User: The target is a DNA helicase DnaB-like N-terminal domain-containing protein from a Gammaproteobacteria bacterium.

Its sequence is: MPNSNVEAEQAVLGSLLLSREKYPEVDAVLSSSDFESEVHKEIYECIKSIADKGKPIDHITVSKQLDRNNALQRVGGLDYLKELQEIPVSALAADSYANLVKDQSLTEILEEFYSN

The starting design, a 68-residue minibinder, is: LSETQKEILAINRETMETLIEIWAILYEIAAIHKEAGKKEDEIAANKLIKEVKNLMREAVKLKKEVEQ

Backbone model:
């Protein structure tokens, strides 16, 4: 189910952009390496850096941090970050989406190890 | 592959099987703590799960390097 993994990753990132108070619950179960998408890994690392400094998490603060890291265009620019915020997800379900990503990352690790 | 490389891959496969068993145990421990409302213990179990997954990723990396 390749599109379901990307959708769960988008839902996690979108929920964090809407509600930074959910970040501790997501961080308890995920690291950036659990994301399959390299773009999503970079966005999550940026969110983590901002959250660890106690700053607001939204498409503006994340885009500014990505721009300082010369990564903004690589992740799809400000337009993609705004798109993530507009995904119809509930921030209250952020931990549920994080568990989907966590479970899918294990499946991907095992598929990669046992593949021919 | 050389005989040494084949032996490395066999040991690496046994390592991955052991990591899967450890992961399964930690997954159950985290679920037990979640049901009991022991949030700090659940967080600690999830941290160990993250570390086990990192070791699994190292096993994937080693397999690819040897088979290259």
């Amino acid at each position: 189910m390749p599109n379901s993994n990307v959708e769960a990753e988008q839902a996690v990132l979108g929920s964090l952009l809407l509600s930074r108070e959910k970040y501790p619950e997501v961080d308890a179960v995920l690291s950036s390496s659990d994301f399959e998408s390299e773009v999503h890994k970079e966005i999550y690392e940026c969110i983590k850096s901002i959250a660890d400094k106690g700053k607001p998490i939204d498409h503006i603060t994340v885009s500014k941090q990505l721009d300082r890291n010369n990564a903004l265009q690589r992740v799809g620019g400000l337009d993609y970050l705004k798109e993530l915020q507009e995904i119809p997800v509930s921030a209250l379900a952020a931990d549920s989406y994080a568990n989907l990503v966590k479970d899918q990352s294990l499946t991907e690790i095992l598929e990669e190890f046992y593949s021919n | 592959l050389s005989e040494t490389q084949k032996e490395i891959l066999a040991i690496n496969r046994e390592t991955m099987e052991t990591l899967i068993e450890i992961w399964a145990i930690l997954y159950e421990i985290a679920a037990i703590h979640k049901e009991a409302g022991k949030k700090e213990d659940e967080i600690a179990a999830n941290k160990l799960i993250k570390e086990v997954k990192n070791l699994m990723r190292e096993a994937v990396k080693l397999k690819k390097e040897v088979e290259q």

Where is the site?

Model: It is a mostly helical surface formed by target residues from E25 to D34 and from D95 to S115, and the binder faces it with two helices. All structures and binding changes here are a computational model's predictions, not observations.

User: What does K63V do to the binder?

Model: K63V leaves computed binding about the same. In helix 2, K63 lies against target F113 and hydrogen-bonds to the backbone of F113 and S115. Valine keeps the packing but loses those bonds. New contacts elsewhere, with target E25, A28 and V29, may compensate. The starting design remains the current lead.

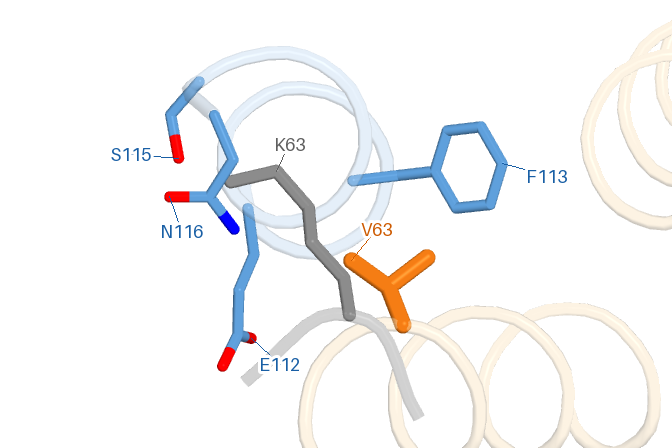
K63V is shown with the old side chain in gray, the new one in orange, and target E112, F113, S115 and N116 in blue. Only one of the repeated predictions is pictured each time, with dashes for its possible hydrogen bonds; the discussion ignores those that don't recur across predictions.

User: What about E17G?

Model: The predicted effect of E17G is neutral, so it is not kept. This helix 1 position only grazes target Y114 as either glutamate or glycine, which suggests there is little to lose. Elsewhere, binder K50 gains contact with target V29.

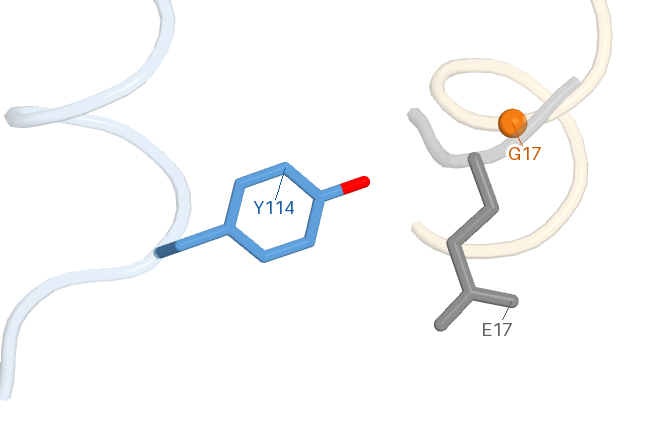
E17G is shown beside target Y114.

User: And K64H?

Model: K64H comes out level in the prediction and is set aside. The helix 2 lysine rests against target E112 and forms a salt bridge with it, whereas histidine hardly reaches it. Meanwhile, binder N46 meets target V29 and binder K50 pairs with target D27, possibly offsetting the loss.

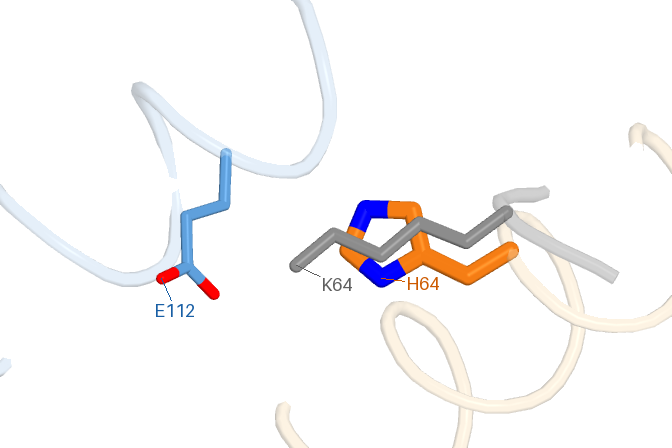
K64H appears with target E112.

User: How does W23N fare?

Model: W23N is predicted to bind far better and becomes the current lead. The helix 1 tryptophan presses against target L106, which the smaller asparagine only brushes. Binder Y27 now lies against target K102 and hydrogen-bonds to D103, and binder I43 reaches target A28, although binder K53 loses its hydrogen bond to target S105. The bulky ring may have kept neighboring residues from settling onto the target.

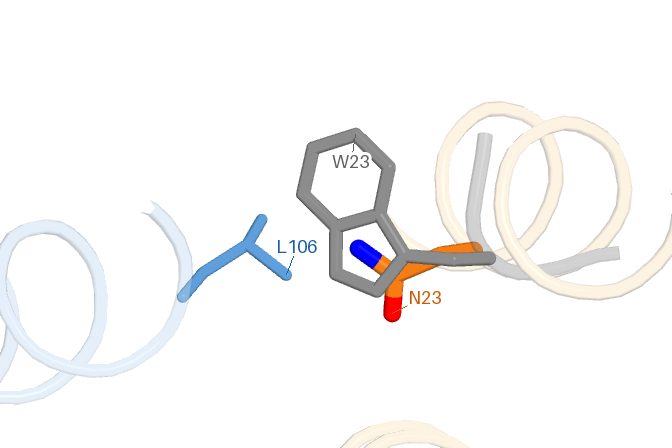
W23N is drawn next to target L106.

User: What happens with K34I?

Model: With K34I, computed binding goes down sharply, and the mutant is dropped. K34, in helix 1, has only a marginal contact with target D95. With isoleucine, the binder cannot be placed reliably on the target. So faint an original contact does not explain so large an effect.

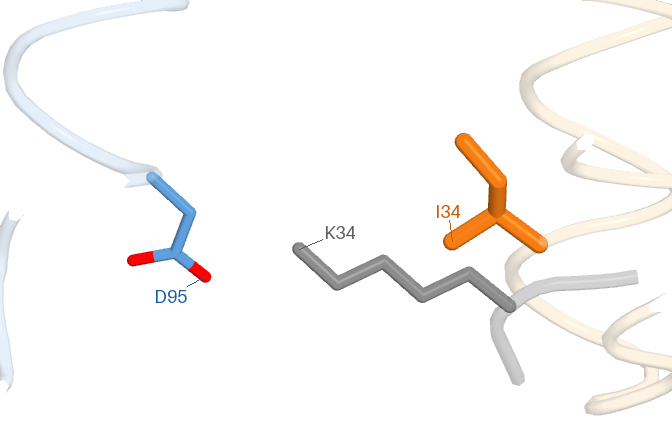
K34I is shown with target D95.

User: What about I20Q/K50N/N54Q together?

Model: I20Q/K50N/N54Q comes out behind in the prediction and is not kept. In helix 1, I20 nestles against target L110 and Y114; glutamine still meets L110 but hydrogen-bonds to Y114 instead. In helix 2, K50 hydrogen-bonds to the target's D27 backbone and lies along V29 and L30, while asparagine only skims that region. Position 54 hardly reaches target S33 either way. A polar amide in a hydrophobic patch could be costly, as could the lost lysine contacts, but this mutant cannot separate them.

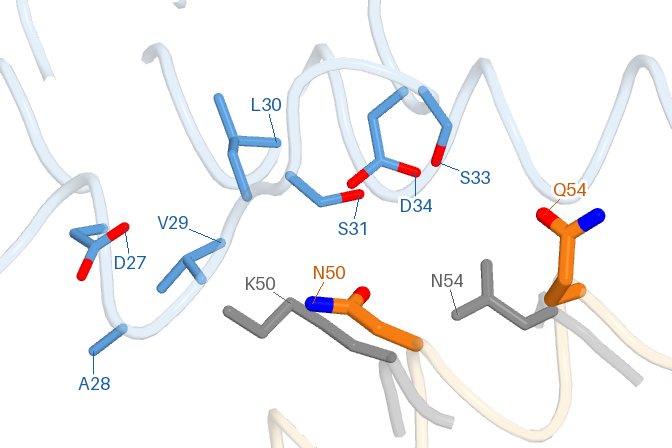
K50N and N54Q appear with target D27 through S31, S33 and D34.

User: And K50N/K53S/N54Q?

Model: K50N/K53S/N54Q is more likely to bind, by the model, and all three helix 2 substitutions join W23N in the current lead. N50 trades the lysine's bond to the target's D27 backbone for hydrogen bonds to S31, K102 and the L30 backbone. S53 still hydrogen-bonds to target K102 but gives up the lysine's salt bridge with D34 and its packing against L106 and I109. Q54 turns a faint contact with target S33 into a hydrogen bond.

Elsewhere, binder Y27 shifts from target K102 and D103 to L106, which binder M56 leaves, and binder K39 and K47 meet target E25 and A28, respectively. Shorter side chains at 50 and 53 may allow a closer polar fit. Since K50N/N54Q also occurs in the previous mutant, the accompanying substitution evidently matters, and the gain belongs to the combination.

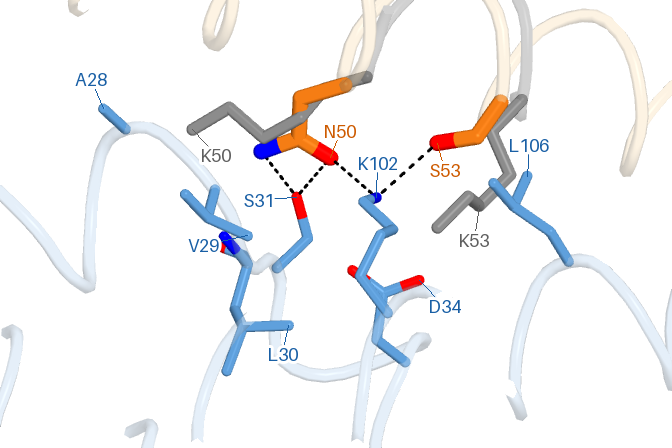
K50N and K53S are drawn among target A28 through S31, D34, K102 and L106.

User: What does N23V do?

Model: Computed binding goes up with N23V, making this mutant the current lead. Like asparagine, valine has only slight contact with target L106. The difference appears on the other helix, where binder M56 now sits against target L106, I109 and L110. A compact nonpolar residue at 23 may help position that methionine without the crowding of tryptophan.

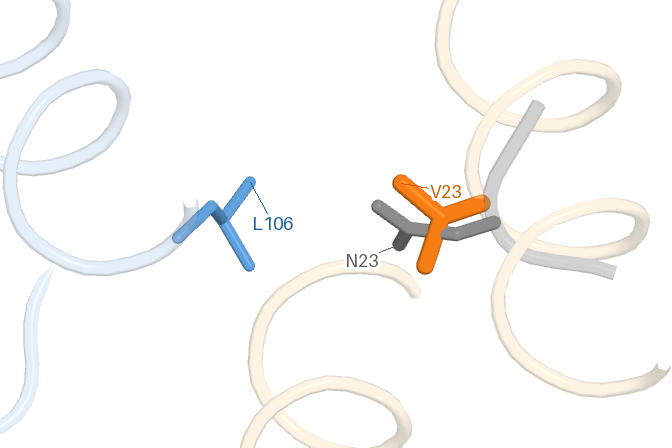
N23V is shown beside target L106.

User: How about N46K?

Model: N46K makes no clear difference to predicted binding and is left out. The helix 2 asparagine rests on target A28 and V29; lysine keeps V29 and hydrogen-bonds to target N99. Binder N50 gains packing against target K102 while binder I43 loses target A28, apparently an even exchange.

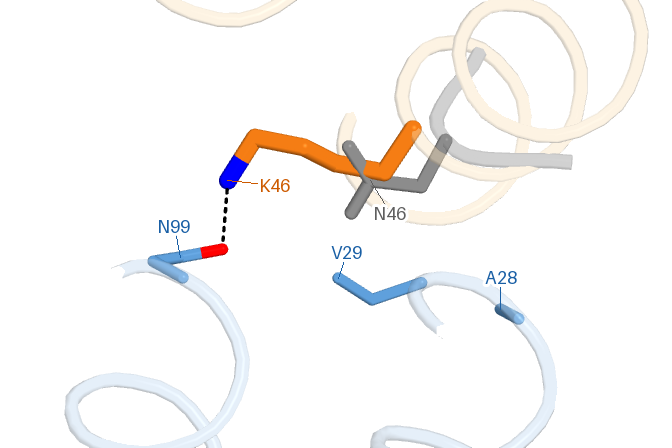
N46K appears with target A28, V29 and N99.

User: And R13K?

Model: R13K is predicted to bind about as well as the current lead, which stays. The helix 1 arginine leans on target Y114, whereas lysine merely grazes F113. That arginine contact seems dispensable.

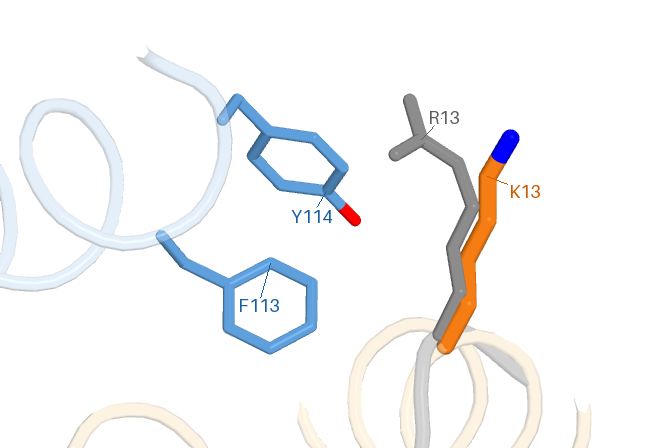
R13K is drawn with target F113 and Y114.

User: What is the effect of I20V?

Model: I20V has a neutral predicted effect and is not carried forward. Isoleucine covers target L110 and Y114, while valine, one carbon smaller, only brushes L110. The position appears to tolerate less packing, at least with a nonpolar replacement.

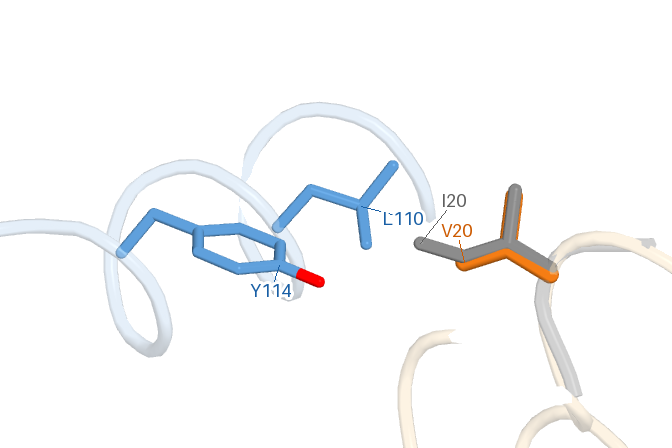
I20V is shown near target L110 and Y114.

User: What about N12S?

Model: Computed binding holds steady with N12S, so N12 stays. In the current lead, this helix 1 residue scarcely meets target F113, and serine does the same. Exchanging small polar residues at the rim probably disturbs little.

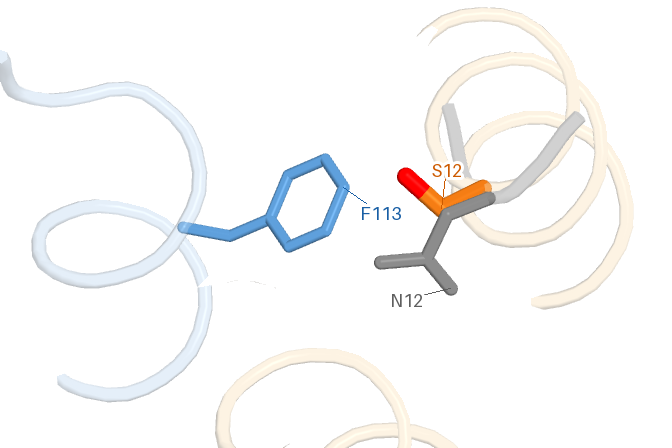
N12S appears beside target F113.

User: How does K34E fare?

Model: K34E comes out even in the prediction and is not adopted. The lysine's faint contact with target D95 disappears, glutamate finds no lasting partner on the target, and binder I43 picks up target E25. A positive charge at 34 therefore seems unnecessary. The trouble with K34I may instead be its hydrophobic, branched side chain, though that mutant comes from an earlier lead.

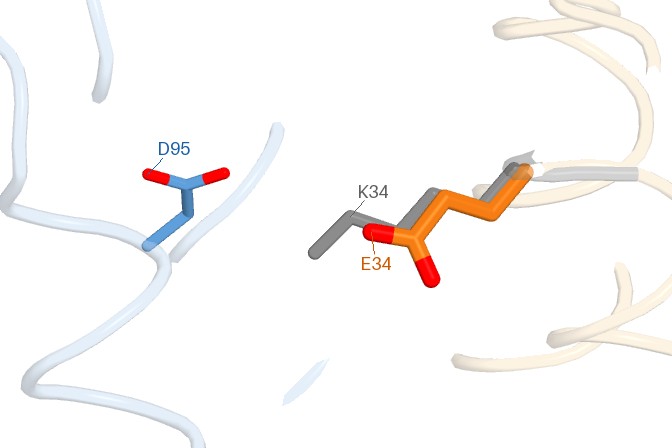
K34E is drawn with target D95.

User: What happens with M16Q/Q54M/K63V?

Model: M16Q/Q54M/K63V is far less likely to bind, by the model, and is discarded. In the current lead, M16 in helix 1 lies across target F113 and Y114, Q54 hydrogen-bonds to target S33, and K63 bonds to the target backbone at F113 and S115. The mutant has no dependable bound arrangement to compare. K63V alone is neutral in the starting design, so suspicion falls on a polar residue facing the aromatic rings, the loss of the amide at 54, or the combined losses.

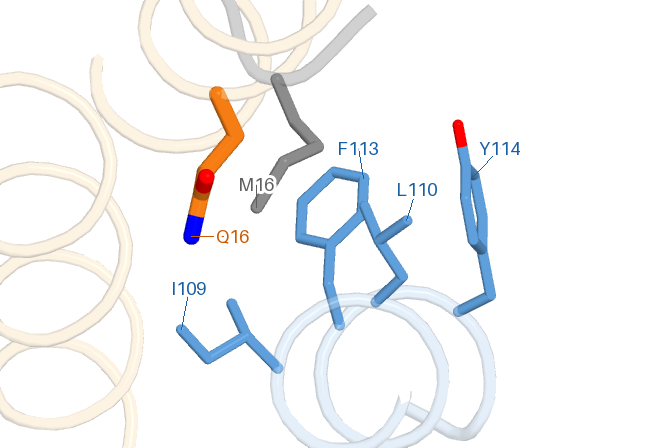
M16Q is shown with target I109, L110, F113 and Y114.

User: And R57H?

Model: The predicted effect of R57H is negative, so arginine stays. From helix 2, R57 forms a salt bridge with target D34, hydrogen-bonds to S105 and to the side chain and backbone of S33, and lies against S33 and I109. Histidine retains only the I109 contact. Shorter and mostly uncharged, it probably cannot span these two target segments as arginine does.

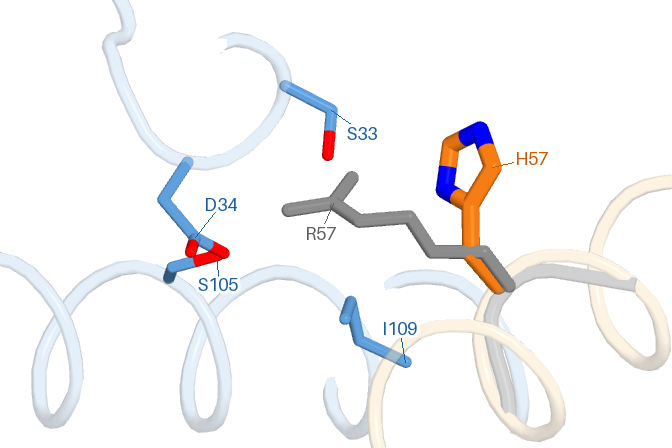
R57H appears among target S33, D34, S105 and I109.

User: What does K47A do?

Model: K47A leaves predicted binding essentially unchanged and is not kept. The helix 2 lysine rests on target A28, which alanine hardly reaches. Binder I43 also loses A28, but binder N50 gains a hydrogen bond to its backbone, perhaps making up the difference.

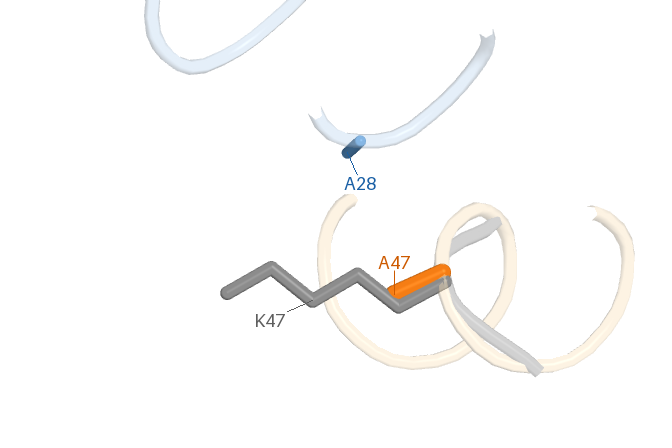
K47A is drawn beside target A28.

User: How about K64E?

Model: By the model, K64E is about as likely to bind as the current lead, which stands. The salt bridge with target E112 gives way to two negative charges close together. That would ordinarily be unfavorable, but together with K64H it suggests this pairing contributes little, perhaps because water screens it.

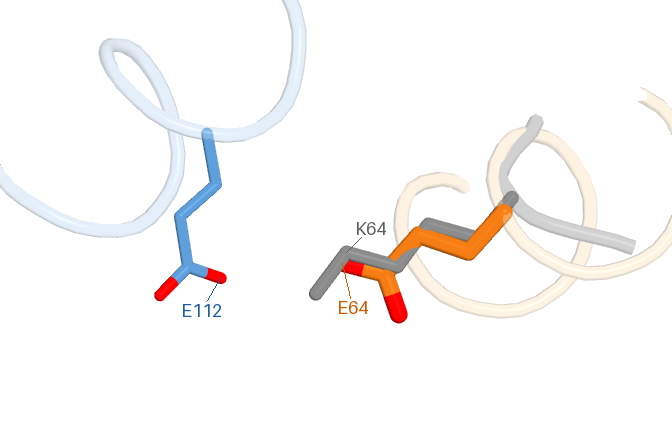
K64E is shown next to target E112.

User: And R13M?

Model: R13M ties with the current lead in the prediction and is passed over. Methionine keeps the arginine's contact with target Y114 and adds F113. As with R13K, the amount of packing here seems to matter little.

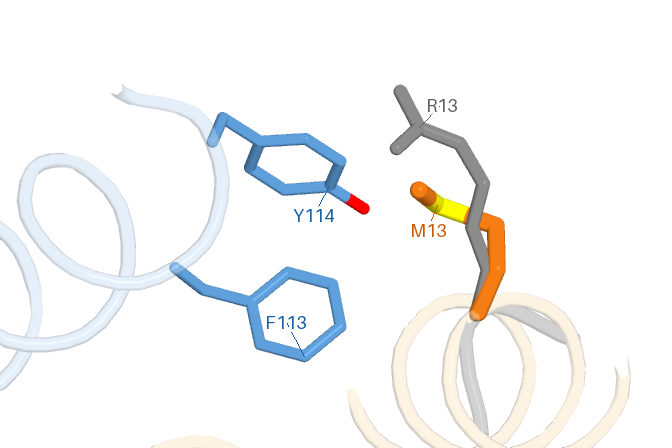
R13M appears with target F113 and Y114.

User: What about K34E/N46D/Q54K?

Model: Computed binding stays about the same for K34E/N46D/Q54K, and the current lead is retained. E34 loses the marginal contact with target D95, and D46 sits on target A28 and V29 just as asparagine does. K54 gives up the hydrogen bond to target S33 and only skims S31. Binder K39 gains a salt bridge with target D95, while binder I43 leaves target A28. These changes may cancel, or each may be small.

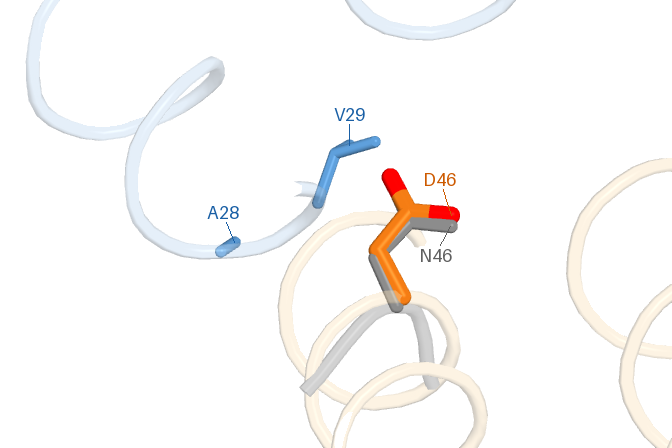
N46D is drawn with target A28 and V29.

User: Which design is best overall?

Model: The design carrying W23V/K50N/K53S/N54Q is predicted to bind far better than the start, and its interface is modelled with confidence.

Its sequence is: LSETQKEILAINRETMETLIEIVAILYEIAAIHKEAGKKEDEIAANKLINEVSQLMREAVKLKKEVEQ

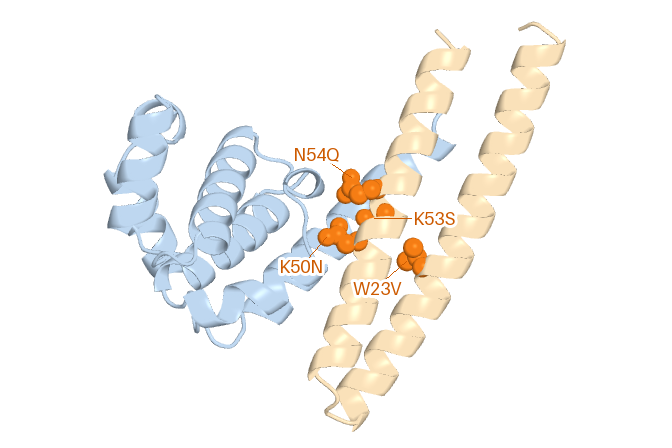
The whole final complex shows the target in pale blue, the binder in pale orange, and side chains that differ from the start as orange spheres.

User: What does this target want from a binder?

Model: The predictions favor nonpolar cover over target L106, I109, L110, F113 and Y114, supplied by binder M16, I20, Y27, M56, A59 and V60. Most of these are inferred from contacts rather than from individual substitutions. Beside them, binder position 23 does best with a compact residue: asparagine is strongly preferred to tryptophan, and valine improves on asparagine.

Around target L30 to D34, K102 and S105, the predictions favor a polar network, with short hydrogen-bonding side chains at binder N50 and S53, accompanied by Q54, and the long, charged R57 reaching target D34. Binder positions 12, 13, 17, 46, 47 and 64 tolerate the substitutions tried, and 20 and 63 each accept valine on its own.

For predicted binding, avoid tryptophan at 23, histidine at 57 and isoleucine at 34, where either lysine or glutamate serves. Be wary too of glutamine at 16 or 20, facing the hydrophobic patch, although that evidence comes only from combined substitutions.